User: The target is the Mu-like prophage DNA circulation protein from Pseudomonadota.

Target sequence: MTTPNTGFYTAAHNTAEQLRNKAHKLTQLALAAINRKPPLMVREVPITGTIQQIAHEFYGDYKRADELLRLNPQIRYPNLIERGEWLNSYVK

Starting antibody Fv, numbered sequentially along each chain: VH: EVQLVESGGGLVQPGGSLRLSCAASGFTISNKFMHWVRQAPGKGLEWVASIMPSIDHTSYADSVKGRFTISADTSKNTAYLQMNSLRAEDTAVYYCARLEQPRTVGVTLNLHYWGQGTLVTVSS VL: DIQMTQSPSSLSASVGDRVTITCRASQSISSFLAWYQQKPGKAPKLLIYSASSLASGVPSRFSGSRSGTDFTLTISSLQPEDFATYYCQQGLIMPLTFGQGTKVEIK

Modelled complex:
Amino acid sequence: MTTPNTGFYTAAHNTAEQLRNKAHKLTQLALAAINRKPPLMVREVPITGTIQQIAHEFYGDYKRADELLRLNPQIRYPNLIERGEWLNSYVK
Amino acid sequence: EVQLVESGGGLVQPGGSLRLSCAASGFTISNKFMHWVRQAPGKGLEWVASIMPSIDHTSYADSVKGRFTISADTSKNTAYLQMNSLRAEDTAVYYCARLEQPRTVGVTLNLHYWGQGTLVTVSS
Amino acid sequence: DIQMTQSPSSLSASVGDRVTITCRASQSISSFLAWYQQKPGKAPKLLIYSASSLASGVPSRFSGSRSGTDFTLTISSLQPEDFATYYCQQGLIMPLTFGQGTKVEIK
Repeated sequence: MTTPNTGFYTAAHNTAEQLRNKAHKLTQLALAAINRKPPLMVREVPITGTIQQIAHEFYGDYKRADELLRLNPQIRYPNLIERGEWLNSYVK
Repeated sequence: EVQLVESGGGLVQPGGSLRLSCAASGFTISNKFMHWVRQAPGKGLEWVASIMPSIDHTSYADSVKGRFTISADTSKNTAYLQMNSLRAEDTAVYYCARLEQPRTVGVTLNLHYWGQGTLVTVSS
Repeated sequence: DIQMTQSPSSLSASVGDRVTITCRASQSISSFLAWYQQKPGKAPKLLIYSASSLASGVPSRFSGSRSGTDFTLTISSLQPEDFATYYCQQGLIMPLTFGQGTKVEIK
């Protein structure tokens, strides 16, 4: 396994492309950090169901299920989330 | 044993910069919310910033937004607070802190584990 | 942002006294309220989470309760080691916010 950061200097010459790709990724991460997500908050799961059903309950949008799952790495069974559990979520 | 050890505090002039470190042991920070909380001398507690590395989430108090940057190096199990454009009102003991870890990871925003704190003094 | 208004700002009490500290949230925070104890020169220590749940290793003389947006920390029989400053904190929504603190002094 190569080191994840090889010092930004791995294979120095095909590395110019790697460095540009890394700079682009850092730029996208910086833009995401300054592009405002709503505040985080905790919500109670109102029904037993799938993460898609819970995303619909929280946001009216089942397609935000992946976002919700990533905010909650403690979830082991995305298809069976119990009513009364508390999940991290965005305000909206 | 969960431990958080802050370092990097010191005396700095207004407008200067400083980087704080929070070295974690006894757990992996990648999927945890890590927080910085500060306390000015003789004053109460103020939340400063949070990070959850696995989802690249960062958030900041309005008082530091644009000047401070929280980050993490998961290979070193360490969170950082880069503080730029420092002001006298940033003088405080800076604590890093983490949620209690029941068998579920995540959600309660209450801070069970705290480091010892590192003092930042911003003075001419 | 949710403001946490804590009272009193300080109090004096004798060993054995029942001590009550209150904290009011500016809007509903459900039960997402934590209480911390801080002794001089030390980091805060979590006492109560989720309004009424005792943190691990915390003596049973500490208890928390909620009535709407009003929260109470009670020390049923004050001990010498309870001399400290106490903070409430809402954990429902970022930014995390703390009460201004209550200093408990032994008479």

Every structure and outcome here is a computed prediction, not a lab measurement.

The first step changes heavy T to S at position 104 and light I to S at position 93. How does predicted affinity compare with the starting template?

Model: It is predicted to be lower. In the template, heavy T104 grazes target Q74 and light I93 rests against target M41 and V91. The variant has no reliable placement. Losing that hydrophobic patch may matter, but neither mutation is tested alone.

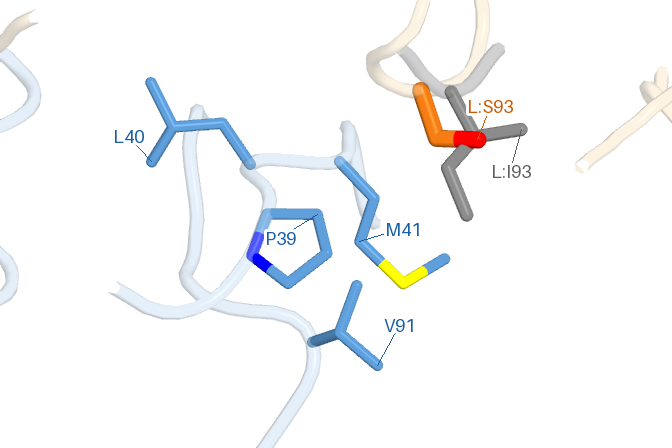
Light I to S at position 93 near target M41 and V91, with the old side chain gray, the new one orange and target residues blue. These views use one predicted model apiece and draw its polar contacts as dashes; some don't hold up in repeat predictions, and the text doesn't count them.

User: Does heavy V to Y at position 105 make the modelled binder less effective?

Model: No, it is predicted to be about equally effective. This CDR-H3 valine leans on target Q74, while the larger tyrosine only brushes Q74 and E85. The template stays.

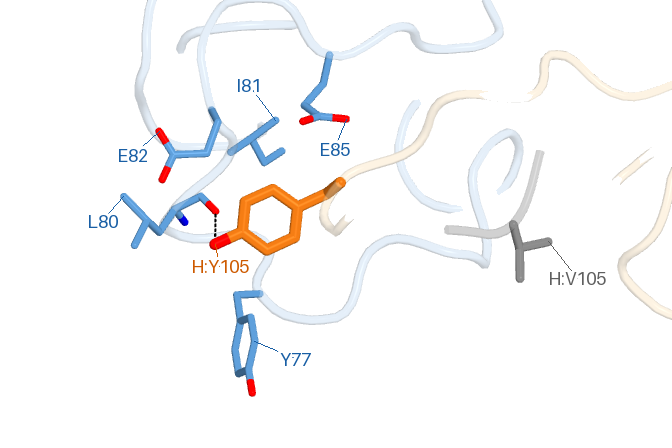
Heavy V to Y at position 105 near target Y77 and E85, with the old binder laid onto the new pose.

User: With heavy T to R at position 104 and light M to Q at position 94, is the predicted binder stronger?

Model: Yes, stronger in the model, and this becomes the template. Light Q94 in CDR-L3 keeps methionine's packing and backbone hydrogen bond with target L40, and its side chain adds a hydrogen bond to the L40 backbone. Heavy 104 trades a faint touch on target Q74 for one on W86. The binder repositions, bringing heavy V105 against W86. The added bond may help, though the mutations share the credit.

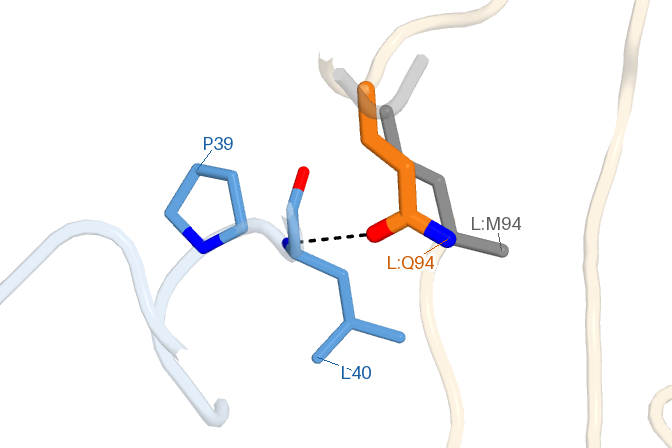
Light M to Q at position 94 beside target P39 and L40.

User: True or false: heavy F to W at position 33 with light I to F at position 93 favors predicted binding.

Model: False; predicted binding is far worse, with no dependable pose. In the template, heavy F33 in CDR-H1 meets target L40, and light I93 meets target M41 and V91. The bulkier replacements may crowd these sites, but either could be responsible.

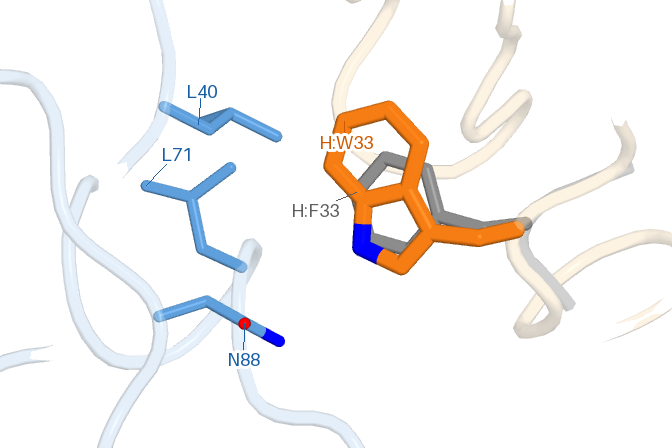
Heavy F to W at position 33 near target L40, L71 and N88, with the variant laid onto the earlier pose.

User: If I skip light Q to W at position 94, do I miss a better predicted binder?

Model: No, predicted binding declines, so glutamine stays. Tryptophan retains the hydrogen bonding and packing with target L40 and also reaches P39. Heavy H57, Q101 and P102 gain contacts, while heavy V105 leaves target W86. These contacts do not readily explain the decline.

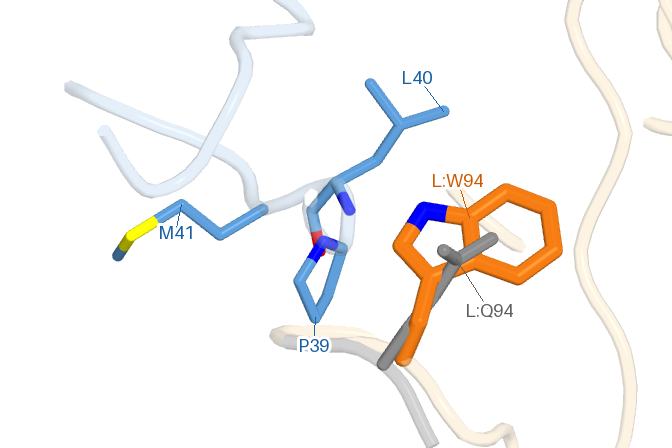
Light Q to W at position 94 beside target P39, L40 and M41.

User: What is the expected outcome of heavy I to V at position 55 with light L to Y at position 92?

Model: Binding is likely improved, and both mutations enter the template. Heavy 55 in CDR-H2 still sits against target helix residues R70 and L71. Light Y92 keeps leucine's backbone hydrogen bond and packing with target V42 and extends to M41, although heavy V105 loosens from target W86. The broad ring plausibly covers this hydrophobic strand better.

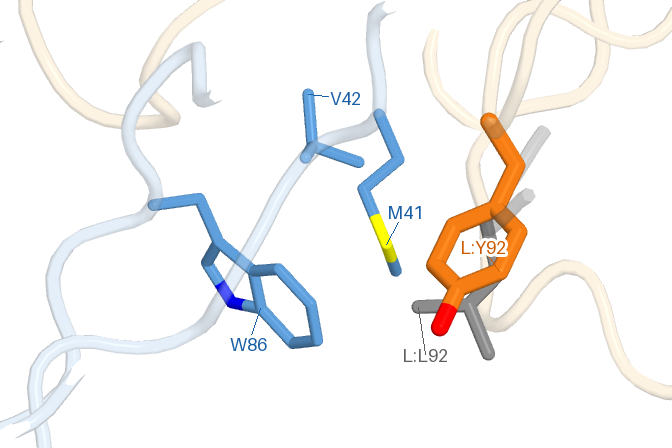
Light L to Y at position 92 near target M41, V42 and W86.

User: Imagine changing only heavy V to T at position 55. How does modelled affinity compare?

Model: Predicted affinity is roughly unchanged, so valine stays. Threonine is similar in shape but more polar. It holds target R70 and lets go of L71, a contact that seems dispensable.

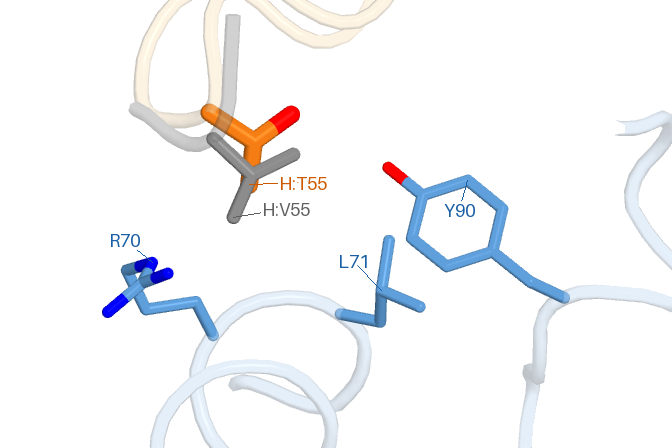
Heavy V to T at position 55 near target R70, L71 and Y90.

User: Does light Y to L at position 92 make the modelled binder less effective?

Model: Yes, the prediction is weaker, and tyrosine stays. Leucine keeps the backbone hydrogen bond with target V42 but loses the side-chain packing against M41 and V42. This isolated reversal suggests that tyrosine contributed to the earlier paired gain.

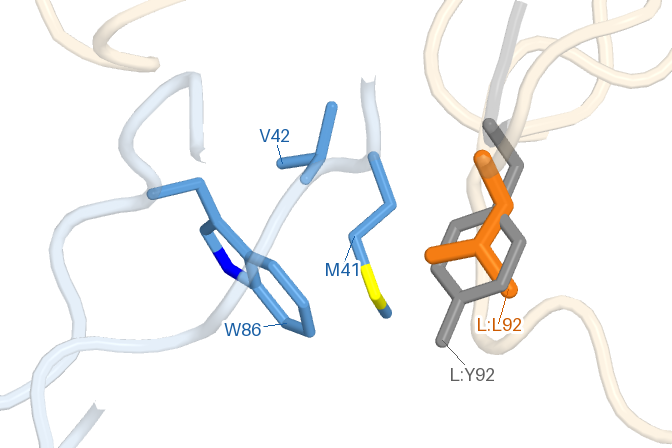
Light Y to L at position 92 near target M41, V42 and W86.

User: Is the variant with light I to L at position 93 and light Q to M at position 94 a stronger predicted binder?

Model: No, it is predicted to be weaker. Light L93 keeps target M41 but loses V91. Light M94 keeps its packing and backbone bond with target L40, but gives up P39 and glutamine's extra hydrogen bond. Heavy H57 gains a hydrogen bond to target Y90, apparently without compensating. Either mutation could account for the decline.

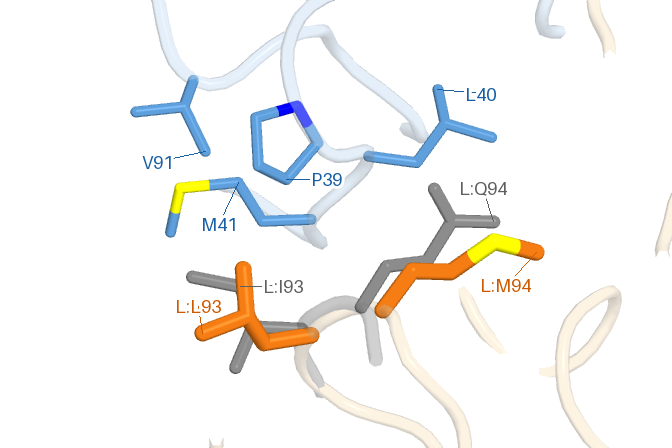
Light I to L at position 93 and Q to M at position 94 near target P39, L40, M41 and V91.

User: True or false: heavy V to I at position 105 with heavy N to L at position 110 favors predicted binding.

Model: False; predicted binding is essentially unaffected. Either residue at heavy 105 only skims target W86, and heavy 110 makes no lasting target contact before or after. The added hydrophobic bulk seems to have little to bury against.

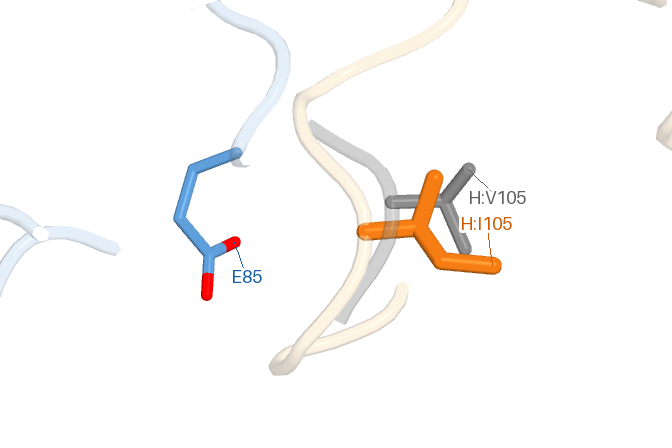
Heavy V to I at position 105 near target E85.

User: Would dropping heavy F to T at position 33 with heavy V to L at position 55 mean missing a better predicted binder?

Model: No, predicted binding falls. Heavy T33 loses phenylalanine's contact with target L40, while heavy L55 still meets target R70 and L71. Heavy M52 leaves target P73, and heavy H57 picks up K37 and Y90. The missing ring is a plausible cause, though it is not isolated.

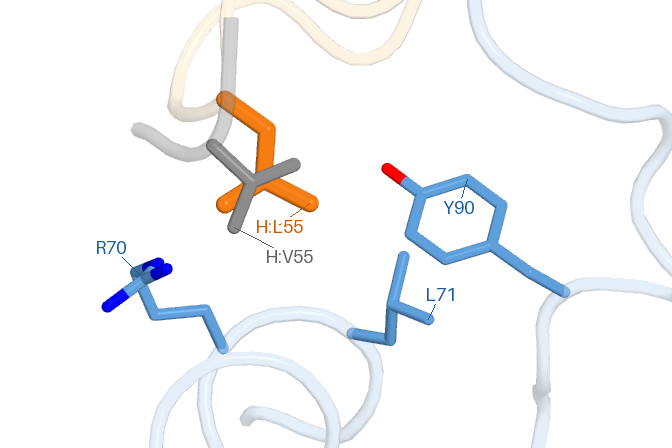
Heavy V to L at position 55 near target R70, L71 and Y90.

User: What is the expected outcome of light Y to F at position 92?

Model: It is likely comparable, and the template keeps tyrosine. Phenylalanine preserves the packing with target M41 and V42 and the backbone bond to V42, though heavy G106 loses its backbone bond to target W86. The ring appears to matter more than the hydroxyl.

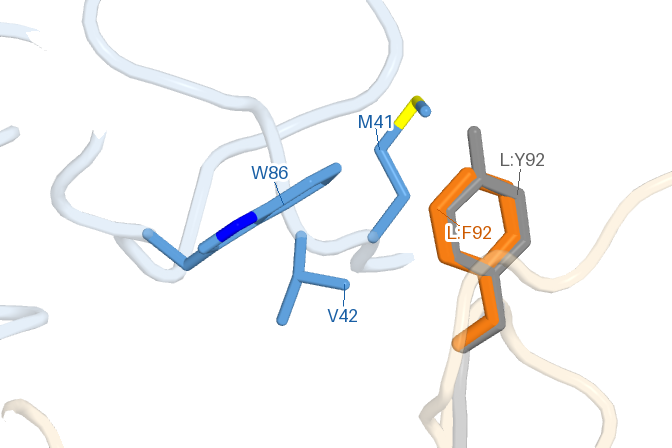
Light Y to F at position 92 near target M41, V42 and W86.

User: Imagine heavy G to D at position 106 with heavy V to M at position 107. How does modelled affinity compare?

Model: It is predicted to be about the same. Heavy D106 loses glycine's backbone hydrogen bond to target W86, while heavy 107 moves from target N88 to L40, M41 and V42. The changes may offset each other, or both may matter little. Neither is kept.

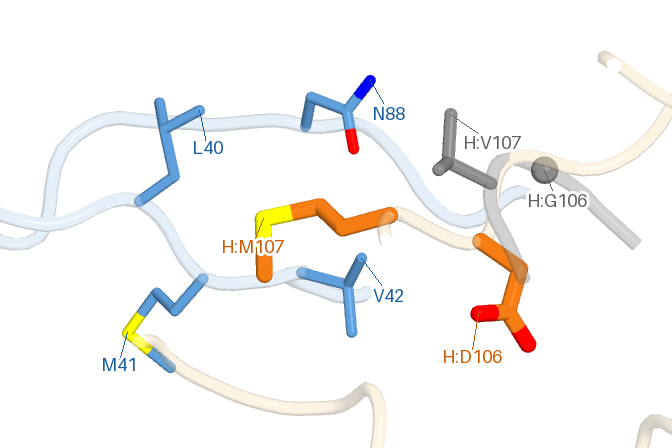
Heavy G to D at position 106 and V to M at position 107 near target L40, M41, V42 and N88, with the old binder laid onto the new pose.

User: Does heavy G to L at position 106 with light S to A at position 30 make the modelled binder less effective?

Model: No, it is about as effective in the prediction, and the template stands. Heavy 106 again loses its backbone bond to target W86, suggesting that bond is not essential. Light A30 in CDR-L1 touches W86 just as serine does.

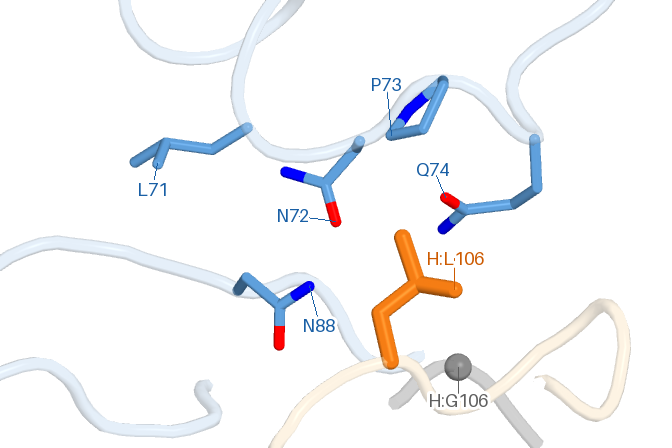
Heavy G to L at position 106 near target P73, Q74 and N88, with the old binder laid onto the new pose.

User: Is the variant with light Y to S at position 92 a stronger predicted binder?

Model: No, it is predicted to be weaker. Serine keeps the backbone bond to target V42 but no longer covers M41 and V42. Light S50 gains target W86, and heavy V107 loses N88. As with leucine, the backbone bond seems unable to make up for a missing ring.

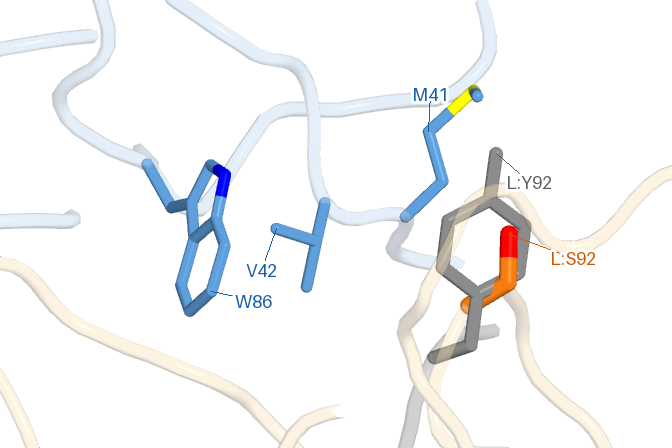
Light Y to S at position 92 near target M41, V42 and W86.

User: True or false: heavy H to S at position 57 favors predicted binding.

Model: True in the model, and this becomes the template. Histidine in CDR-H2 presses against target L40, whereas serine only grazes L40 and Y90. The binder resettles: heavy F33 reaches target N88, and heavy R103 meets Q74 and forms a salt bridge with E85. Meanwhile heavy G106 loses its bond to target W86, heavy V107 leaves N88, and light Y92 loses its packing against V42. The smaller side chain may make room for a better overall fit.

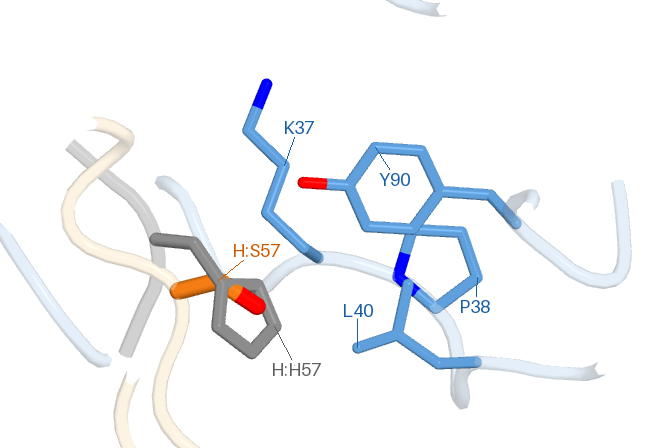
Heavy H to S at position 57 near target K37, L40 and Y90.

User: If I skip heavy V to Y at position 105 on this template, do I miss a better predicted binder?

Model: No, predicted binding is about the same, so valine stays. Tyrosine exchanges valine's contact with target W86 for glancing ones with R76 and E85. As the binder moves, heavy R103 loses its salt bridge, while heavy M52 gains target L71, heavy S57 hydrogen-bonds to Y90 and light S30 meets W86. These changes may balance out.

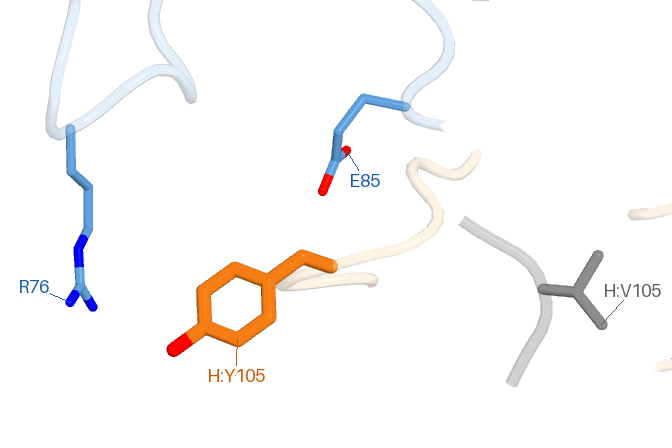
Heavy V to Y at position 105 near target R76 and E85, with the old binder laid onto the new pose.

User: Which design comes out best overall?

Model: The current template: VH: EVQLVESGGGLVQPGGSLRLSCAASGFTISNKFMHWVRQAPGKGLEWVASIMPSVDSTSYADSVKGRFTISADTSKNTAYLQMNSLRAEDTAVYYCARLEQPRRVGVTLNLHYWGQGTLVTVSS VL: DIQMTQSPSSLSASVGDRVTITCRASQSISSFLAWYQQKPGKAPKLLIYSASSLASGVPSRFSGSRSGTDFTLTISSLQPEDFATYYCQQGYIQPLTFGQGTKVEIK

It carries heavy I to V at position 55, H to S at 57 and T to R at 104, plus light L to Y at 92 and M to Q at 94. It is predicted to bind far better than the start, with moderate confidence in the interface.

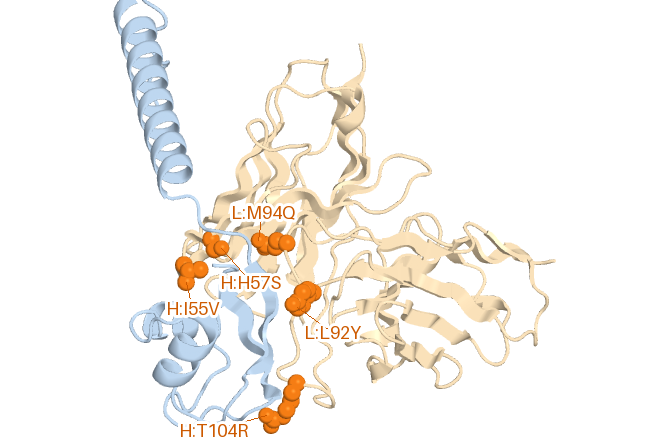
The final complex, with the target pale blue, the binder pale orange and side chains that differ from the start as orange spheres.

User: What does this target want from a binder?

Model: The predictions favor CDR-L3 lying along the target strand from L40 to V42, secured by backbone hydrogen bonds. That means an aromatic ring at light 92 against target M41, and glutamine at light 94 bonding to the L40 backbone. Light I93 and heavy F33 supply hydrophobic contacts worth keeping, although their replacements fare worse only in pairs.

A small serine is favored over histidine at heavy 57. In the final model, heavy R103 and R104 pair with the acidic target E85, while heavy P102 and V105 and light F32 and S50 surround target W86. Heavy N31 and M52 cover target P73, and heavy V55 meets R70.

The predictions argue against leucine or serine at light 92 and tryptophan at light 94, and show no gain from the larger side chains tried at heavy 105 to 107.